# Shaping a minibinder against bacterial dihydrofolate reductase

A lone tryptophan marks this site on bacterial dihydrofolate reductase, alongside hydrophobic patches, basic side chains and glycine-rich turns.

Target sequence: MISIVVATSLNWVIGHQGKTPWRLPSDIKRFKELTTGGTVIMGRKTYESLPPRFRPLPDRLNIVLTRSTLWQPDNDEVVACASWDEAKHLVDGDEKVFVMGGVEIYALALADPEVKKIHLTVVMVECQGDTFLLPIDRRLWSLEYSEPPQKSAGDEYLSRYEVRYR

Starting minibinder, 88 residues: MSILERLREKMEEAKKEKDKEGRNEIMKEIIKILEGAEEISSEMQKLVVDFYQELYDDDDDDDDDDYDNFHFNFNSDDFYEIFDDDFQ

Predicted complex (target, then binder):
Amino acid sequence: MISIVVATSLNWVIGHQGKTPWRLPSDIKRFKELTTGGTVIMGRKTYESLPPRFRPLPDRLNIVLTRSTLWQPDNDEVVACASWDEAKHLVDGDEKVFVMGGVEIYALALADPEVKKIHLTVVMVECQGDTFLLPIDRRLWSLEYSEPPQKSAGDEYLSRYEVRYR
Amino acid sequence: MSILERLREKMEEAKKEKDKEGRNEIMKEIIKILEGAEEISSEMQKLVVDFYQELYDDDDDDDDDDYDNFHFNFNSDDFYEIFDDDFQ
């Protein structure tokens, strides 16, 4: 099953000038716990933005979408795919597959009706940003699980974790 | 004017806008149109996919046209703190 993992502001911002416009260590911890032992799908420039010590992300298969025939990952454990469809075929039948961005990969996943689950962290702020998630239609994406808004130690803002399916 | 026509018009405005701040303001308008829709149809989703692909293709500050020309990072200090436990 392919799921999306994303944190977004109340006004659908996911990034500003190459960074999240918030600090949410609790969301990073949840991302790690959710995706450990599974597979993560991301775009090549998102992969290259990972700190070198954690490129690839440990304890999970890293699939990187790239249009470049010349690009080679710096680690043999990373799988490069030329398209979304190639990545889908590679993970067919796998139980724990997560799309972790960036914006173009999120758009591809949201447009694919076979992507049926989203792990959504709603950061309870409206913020300035230059990168936006396609707004989630809550009438199409039914609520499976929700936590009350929380602000854990180190978090900059209140956030609400939701799991939705369609 | 239909939602699809409004989206196409704004997306064309955004692709023509060379000033990054001006383009971001148009992006906010696109998001408002999508947020206000009764549903986000398959046609609207395809428009968004095509739009992000075309927007990246017109961005020539990077000599490498690839997925996620605008990349998105976790906060580095928090990332190290959370993921460092995997290497101990």

All structures and binding outcomes here are computed, not measured. Each candidate makes substitutions in the template, the best binder so far.

## 1. p.Ile31Leu and p.Phe74His

Q: What's the verdict on p.Ile31Leu with p.Phe74His?

A: Neutral. Predicted binding is about the same, so the template stays. Ile31, in helix 2, rests against target Trp12, Phe132 and Pro135, while loop residue Phe74 meets target Ile28 and Phe31. Neither replacement can be placed reliably, leaving the result unexplained.

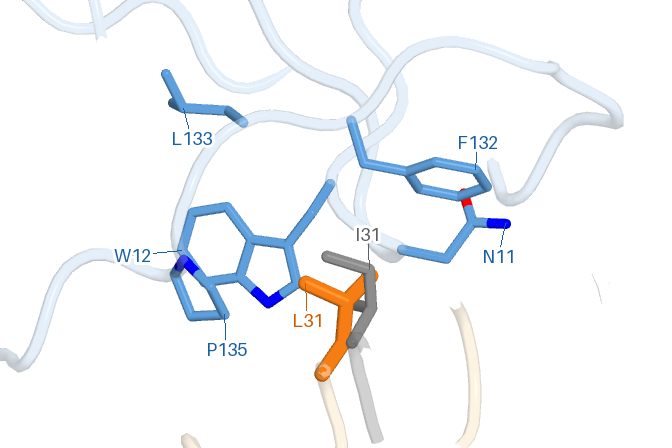
p.Ile31Leu, with the old side chain gray and the new orange, near target Trp12, Phe132 and Pro135 in blue. The close-ups each come from a single predicted structure, whose polar contacts are dashed; the description keeps to bonds found in a majority of the models.

## 2. p.Phe87Trp

Q: Does p.Phe87Trp improve, impair or maintain binding?

A: It likely maintains binding and is not kept. Phe87, in the binder's tail, lies against target Phe54 and Pro58. Tryptophan finds no lasting contact, suggesting that this packing is dispensable.

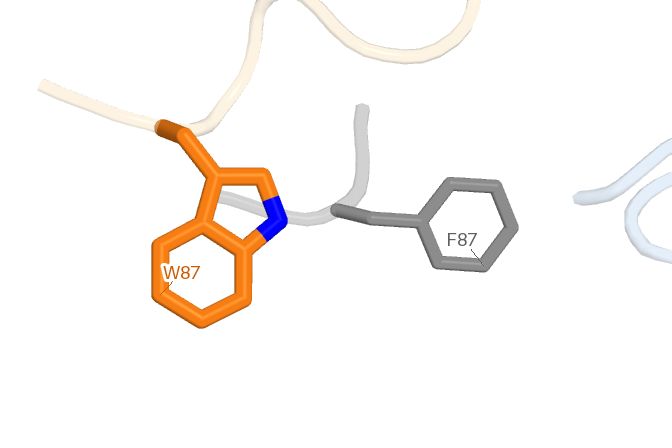
p.Phe87Trp, with the old binder overlaid on the new pose and no target residue close enough to draw.

## 3. p.Gln45Leu

Q: I only have budget for variants that improve binding. Does p.Gln45Leu qualify?

A: It qualifies; predicted binding goes up, making this the template. Gln45, in helix 3, touches target Ala111 and hydrogen-bonds to its backbone. Leucine keeps only the packing, so a nonpolar partner may suit the alanine better. Distant changes, including a salt bridge from binder Asp85 to target Lys32, could also contribute.

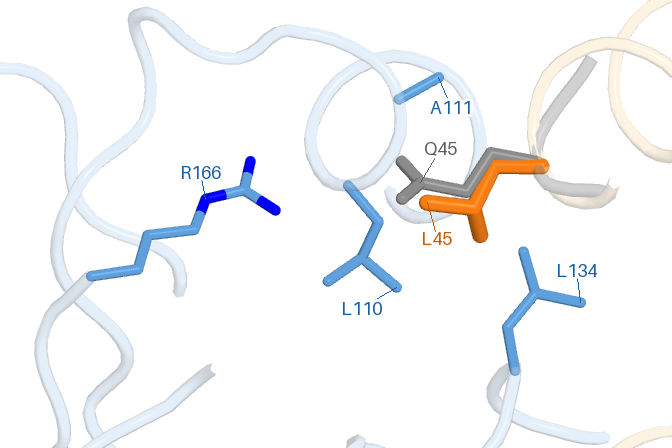
p.Gln45Leu beside target Leu110, Ala111 and Leu134.

## 4. p.Ile40Gln

Q: What's the verdict on p.Ile40Gln?

A: Favourable: modelled binding improves, and Gln40 is carried forward. This loop position trades packing against target Pro135 for a hydrogen bond to its backbone, which isoleucine's side chain cannot make. The bond may help seat helix 2, where Met27 and Leu34 regain contact with target Phe132 and Leu134.

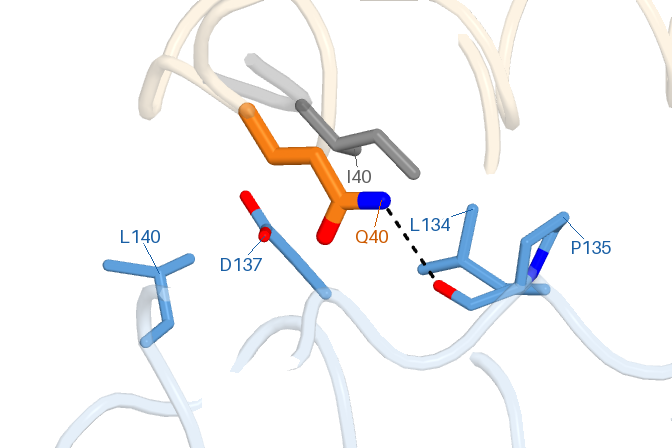
p.Ile40Gln near target Leu134, Pro135 and Asp137.

## 5. p.Gln40Arg and p.Tyr52Glu

Q: Do p.Gln40Arg and p.Tyr52Glu together improve, impair or maintain binding?

A: They likely impair it severely, and both are dropped. They remove the glutamine bonded to target Pro135 and a helix 3 tyrosine that covers target Val103 and Ala107 while hydrogen-bonding to the Phe132 backbone. Charge on that nonpolar patch may be costly, but the new geometry is uncertain and neither substitution can be blamed alone.

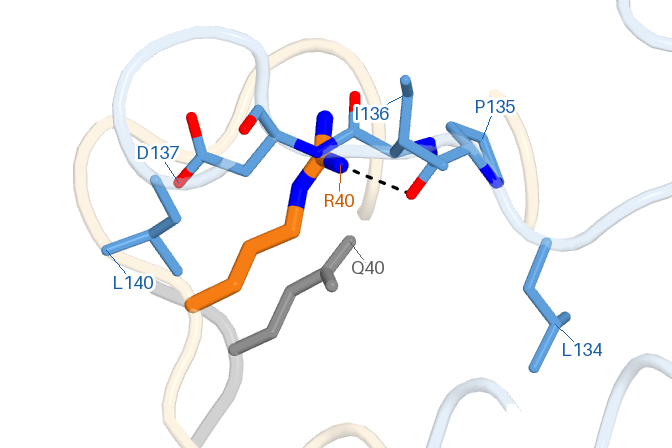
p.Gln40Arg near target Pro135, Ile136 and Asp137.

## 6. p.Glu38Pro

Q: I can only fund improvements. Does p.Glu38Pro qualify?

A: It does; computed binding rises, and Pro38 joins the template. The backbone of loop residue Glu38 hydrogen-bonds to target Arg139, which proline only grazes in this model. That contact doesn't explain the gain; perhaps proline's ring stiffens the loop in a useful shape.

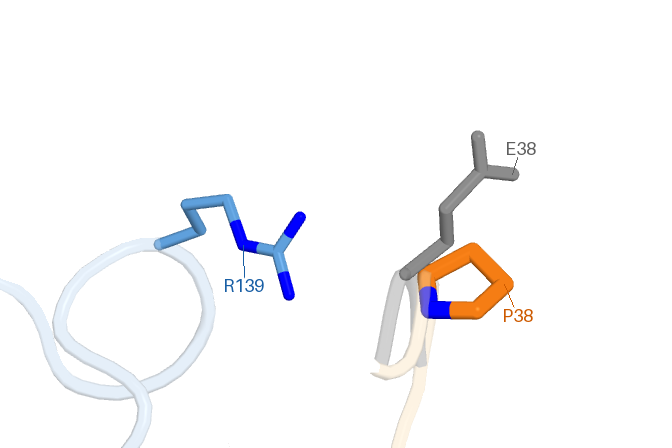
p.Glu38Pro beside target Arg139.

## 7. p.Asn75Phe

Q: What's the verdict on p.Asn75Phe?

A: Neutral. Expected binding hardly moves, and Asn75 stays. Both side chains lean on target Arg23 from a binder loop, so the aromatic ring apparently adds little over the small amide.

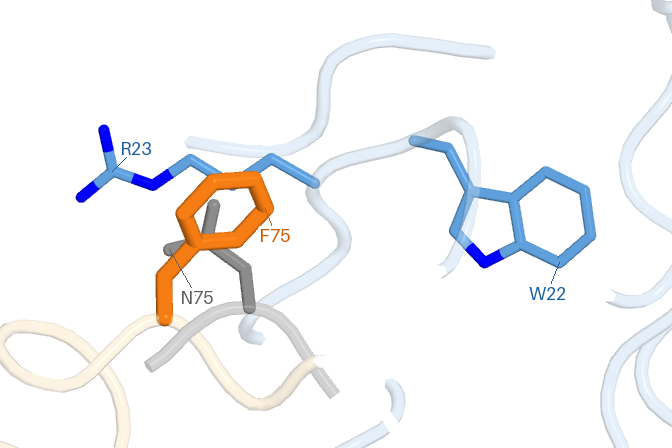
p.Asn75Phe beside target Trp22 and Arg23.

## 8. p.Leu45Val

Q: Would you expect p.Leu45Val to improve, impair or maintain binding?

A: It likely impairs binding greatly, so Leu45 remains. Valine keeps the contact with target Ala111 and adds Ala107, but binder Ile31, Gln53 and Tyr56 lose their packing against target Pro135, Glu104 and Val103, respectively. Shorter than both leucine and glutamine, and branched near the backbone, valine may shift how helix 3 sits.

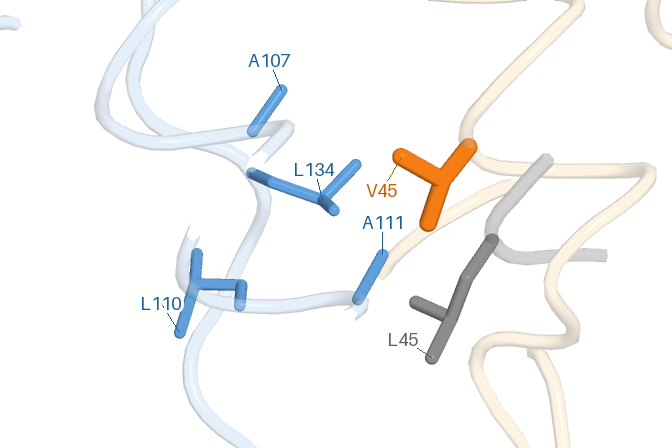
p.Leu45Val among target Ala107, Leu110, Ala111 and Leu134.

## 9. p.Phe72Leu

Q: My budget covers only stronger binders. Does p.Phe72Leu qualify?

A: It doesn't; predicted binding is flat, and the template stands. Loop residue Phe72 contacts target Leu50 and Pro51. Leucine instead meets target Ile14, and its backbone hydrogen-bonds to target Ser49. Binder Phe74 meanwhile loses some packing, so gains and losses may cancel.

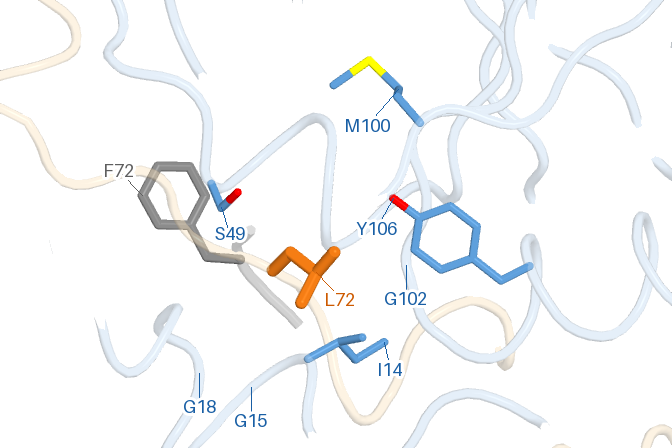
p.Phe72Leu near target Ile14, Ser49 and Met100.

## 10. p.Asp78Ser

Q: What's the verdict on p.Asp78Ser?

A: Neutral. Modelled binding is essentially unchanged, and Asp78 stays. This helix 4 aspartate forms a salt bridge with target Arg23 and touches target Pro25. Serine retains only the latter contact, suggesting that the charge pair contributes little overall.

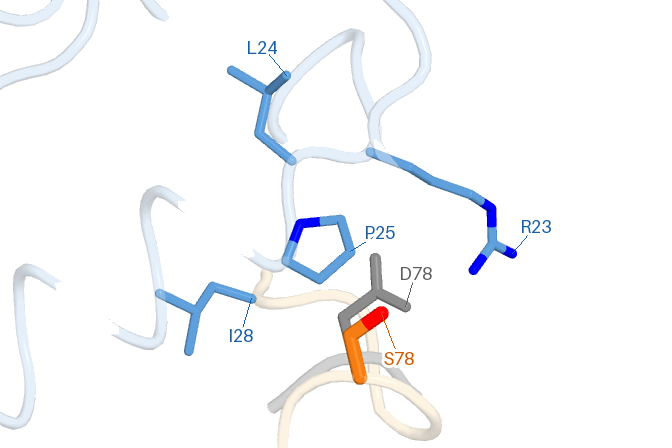
p.Asp78Ser near target Arg23, Pro25 and Ile28.

## 11. p.Tyr67Trp

Q: Does p.Tyr67Trp improve, impair or maintain binding?

A: It likely maintains binding and is not adopted. In this loop, either ring lies against target Thr66, Arg67, Glu104 and Leu108. Tryptophan gives up target Leu65, Ile105 and a hydrogen bond to the Ala82 backbone; the remaining aromatic packing may be enough.

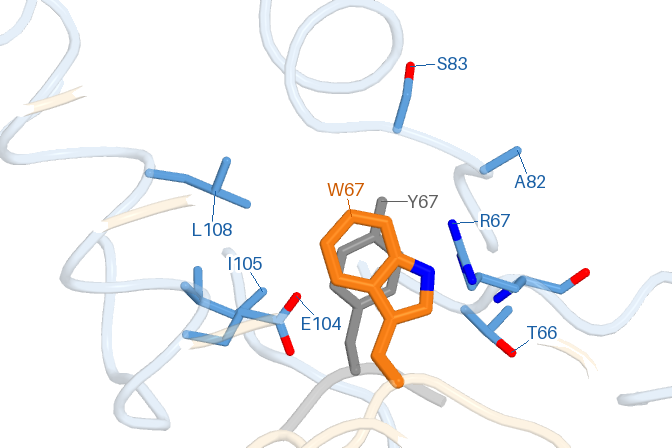
p.Tyr67Trp among target Thr66, Arg67, Glu104 and Leu108.

## 12. p.Asp64Asn

Q: If I pay only for better binding, does p.Asp64Asn qualify?

A: It doesn't; computed binding is level, so Asp64 remains. This loop aspartate pairs with target Arg44, and its backbone hydrogen-bonds to target Lys45. Uncharged asparagine merely brushes that lysine, so both bonds appear expendable.

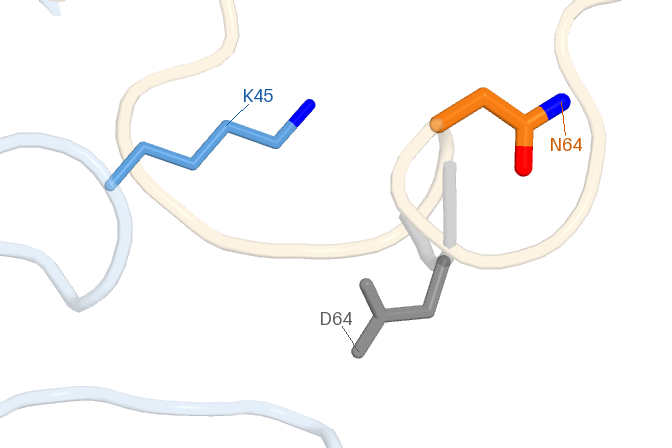
p.Asp64Asn near target Lys45, with the old binder overlaid on the new pose.

## 13. p.Tyr80Phe

Q: What's the verdict on p.Tyr80Phe?

A: Neutral. Predicted binding holds steady, and the template is unchanged. Tyr80, in helix 4, sits against target Pro51, Arg53 and Phe54. Phenylalanine keeps the last two, and the missing hydroxyl seems to matter little.

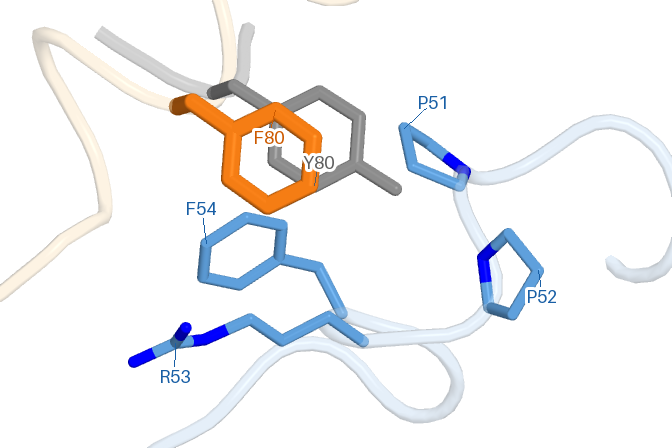
p.Tyr80Phe beside target Pro51, Arg53 and Phe54.

## 14. p.Pro38Leu

Q: Would p.Pro38Leu improve, impair or maintain binding?

A: It likely impairs binding sharply, so Pro38 stays. Proline only skims target Arg139, and leucine cannot be positioned with confidence. Since proline also outranks glutamate here, loop shape is a more plausible explanation than direct contact.

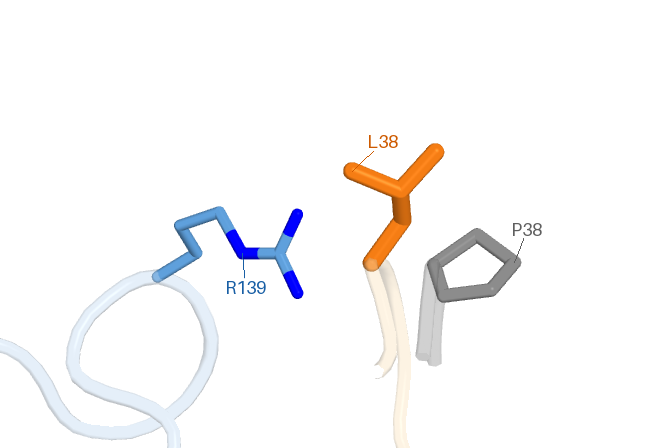
p.Pro38Leu beside target Arg139.

## 15. p.Glu35Tyr

Q: I can afford only variants that bind better. Does p.Glu35Tyr qualify?

A: It doesn't; predicted binding falls steeply, and Glu35 is retained. From helix 2, this glutamate hydrogen-bonds to target Trp12 and rests on target Pro135. Tyrosine's placement is uncertain, but a bulky ring may be a poor replacement for a carboxylate suited to the indole NH.

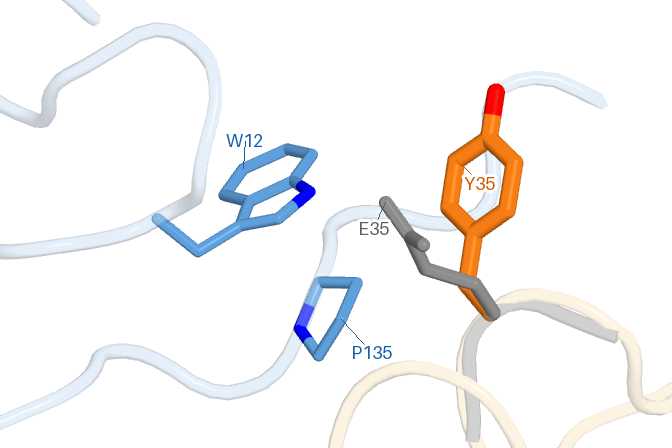
p.Glu35Tyr beside target Trp12 and Pro135.

## 16. p.Asp58Glu and p.Asp68Pro

Q: What's the verdict on p.Asp58Glu with p.Asp68Pro?

A: Favourable: modelled binding improves, and both enter the template. Beforehand, Asp58 has no stable contact, while Asp68 hydrogen-bonds to target Thr46 and the backbones of target Gly43 and Gly102 through Ile105. Glu58 now takes over that pocket, bonding to target Thr46 and the backbones of Lys45, Thr46 and Gly102. Two target helices begin here, and their free backbone NH groups plausibly welcome a carboxylate.

Pro68 moves against target Asp130, and the acidic loop rearranges: binder Asp57 and Asp59 gain salt bridges to target Arg67 and Arg44, while binder Asp64 loses its own. Neither substitution can be credited alone.

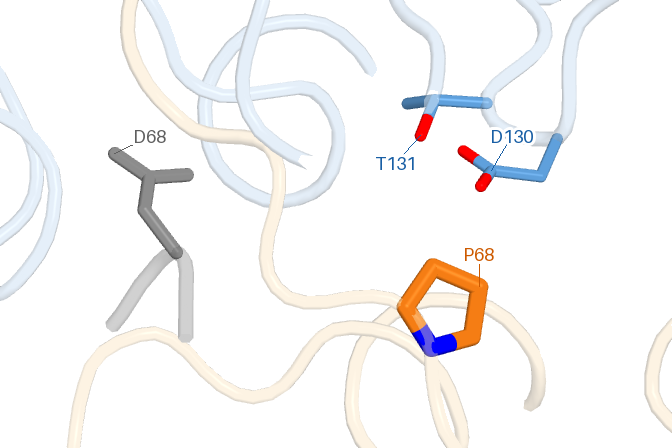
p.Asp68Pro near target Asp130 and Thr131, with the old binder overlaid on the new pose.

## What this target wants

Candidate 16 is the best design, combining p.Glu38Pro, p.Ile40Gln, p.Gln45Leu, p.Asp58Glu and p.Asp68Pro. It is predicted to bind far better than the starting design, with a confidently modelled interface.

Final sequence: MSILERLREKMEEAKKEKDKEGRNEIMKEIIKILEGAPEQSSEMLKLVVDFYQELYDEDDDDDDDDYPNFHFNFNSDDFYEIFDDDFQ

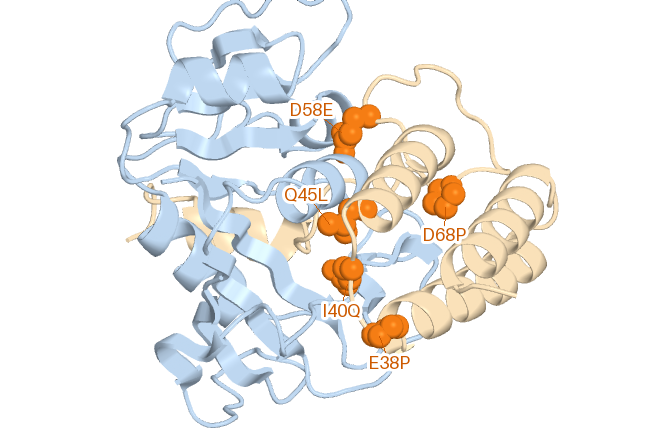
The final complex, with the target pale blue, the binder pale orange and the substituted side chains as orange spheres.

Around target Trp12, Phe132 and Pro135, the predictions favour nonpolar packing from binder Met27, Ile31 and Leu34, edged by hydrogen bonds from Glu35 and Gln40, with a rigid Pro38 in the loop. Binder Leu45 and Tyr52 supply aliphatic and aromatic cover for the target helix bearing Val103, Ala107 and Ala111.

The models also place a carboxylate, finally binder Glu58, by target Thr46 and Gly102, with neighbouring acids meeting target Arg44 and Arg67. Binder Phe74, Phe79 and Phe83 cover the hydrophobic patch of target Ile28, Phe31, Phe54 and Leu57, although no substitution tried from binder position 72 onward brings a predicted gain.

In the binder, the predictions argue against valine at 45, leucine at 38, tyrosine at 35, and arginine at 40 combined with glutamate at 52.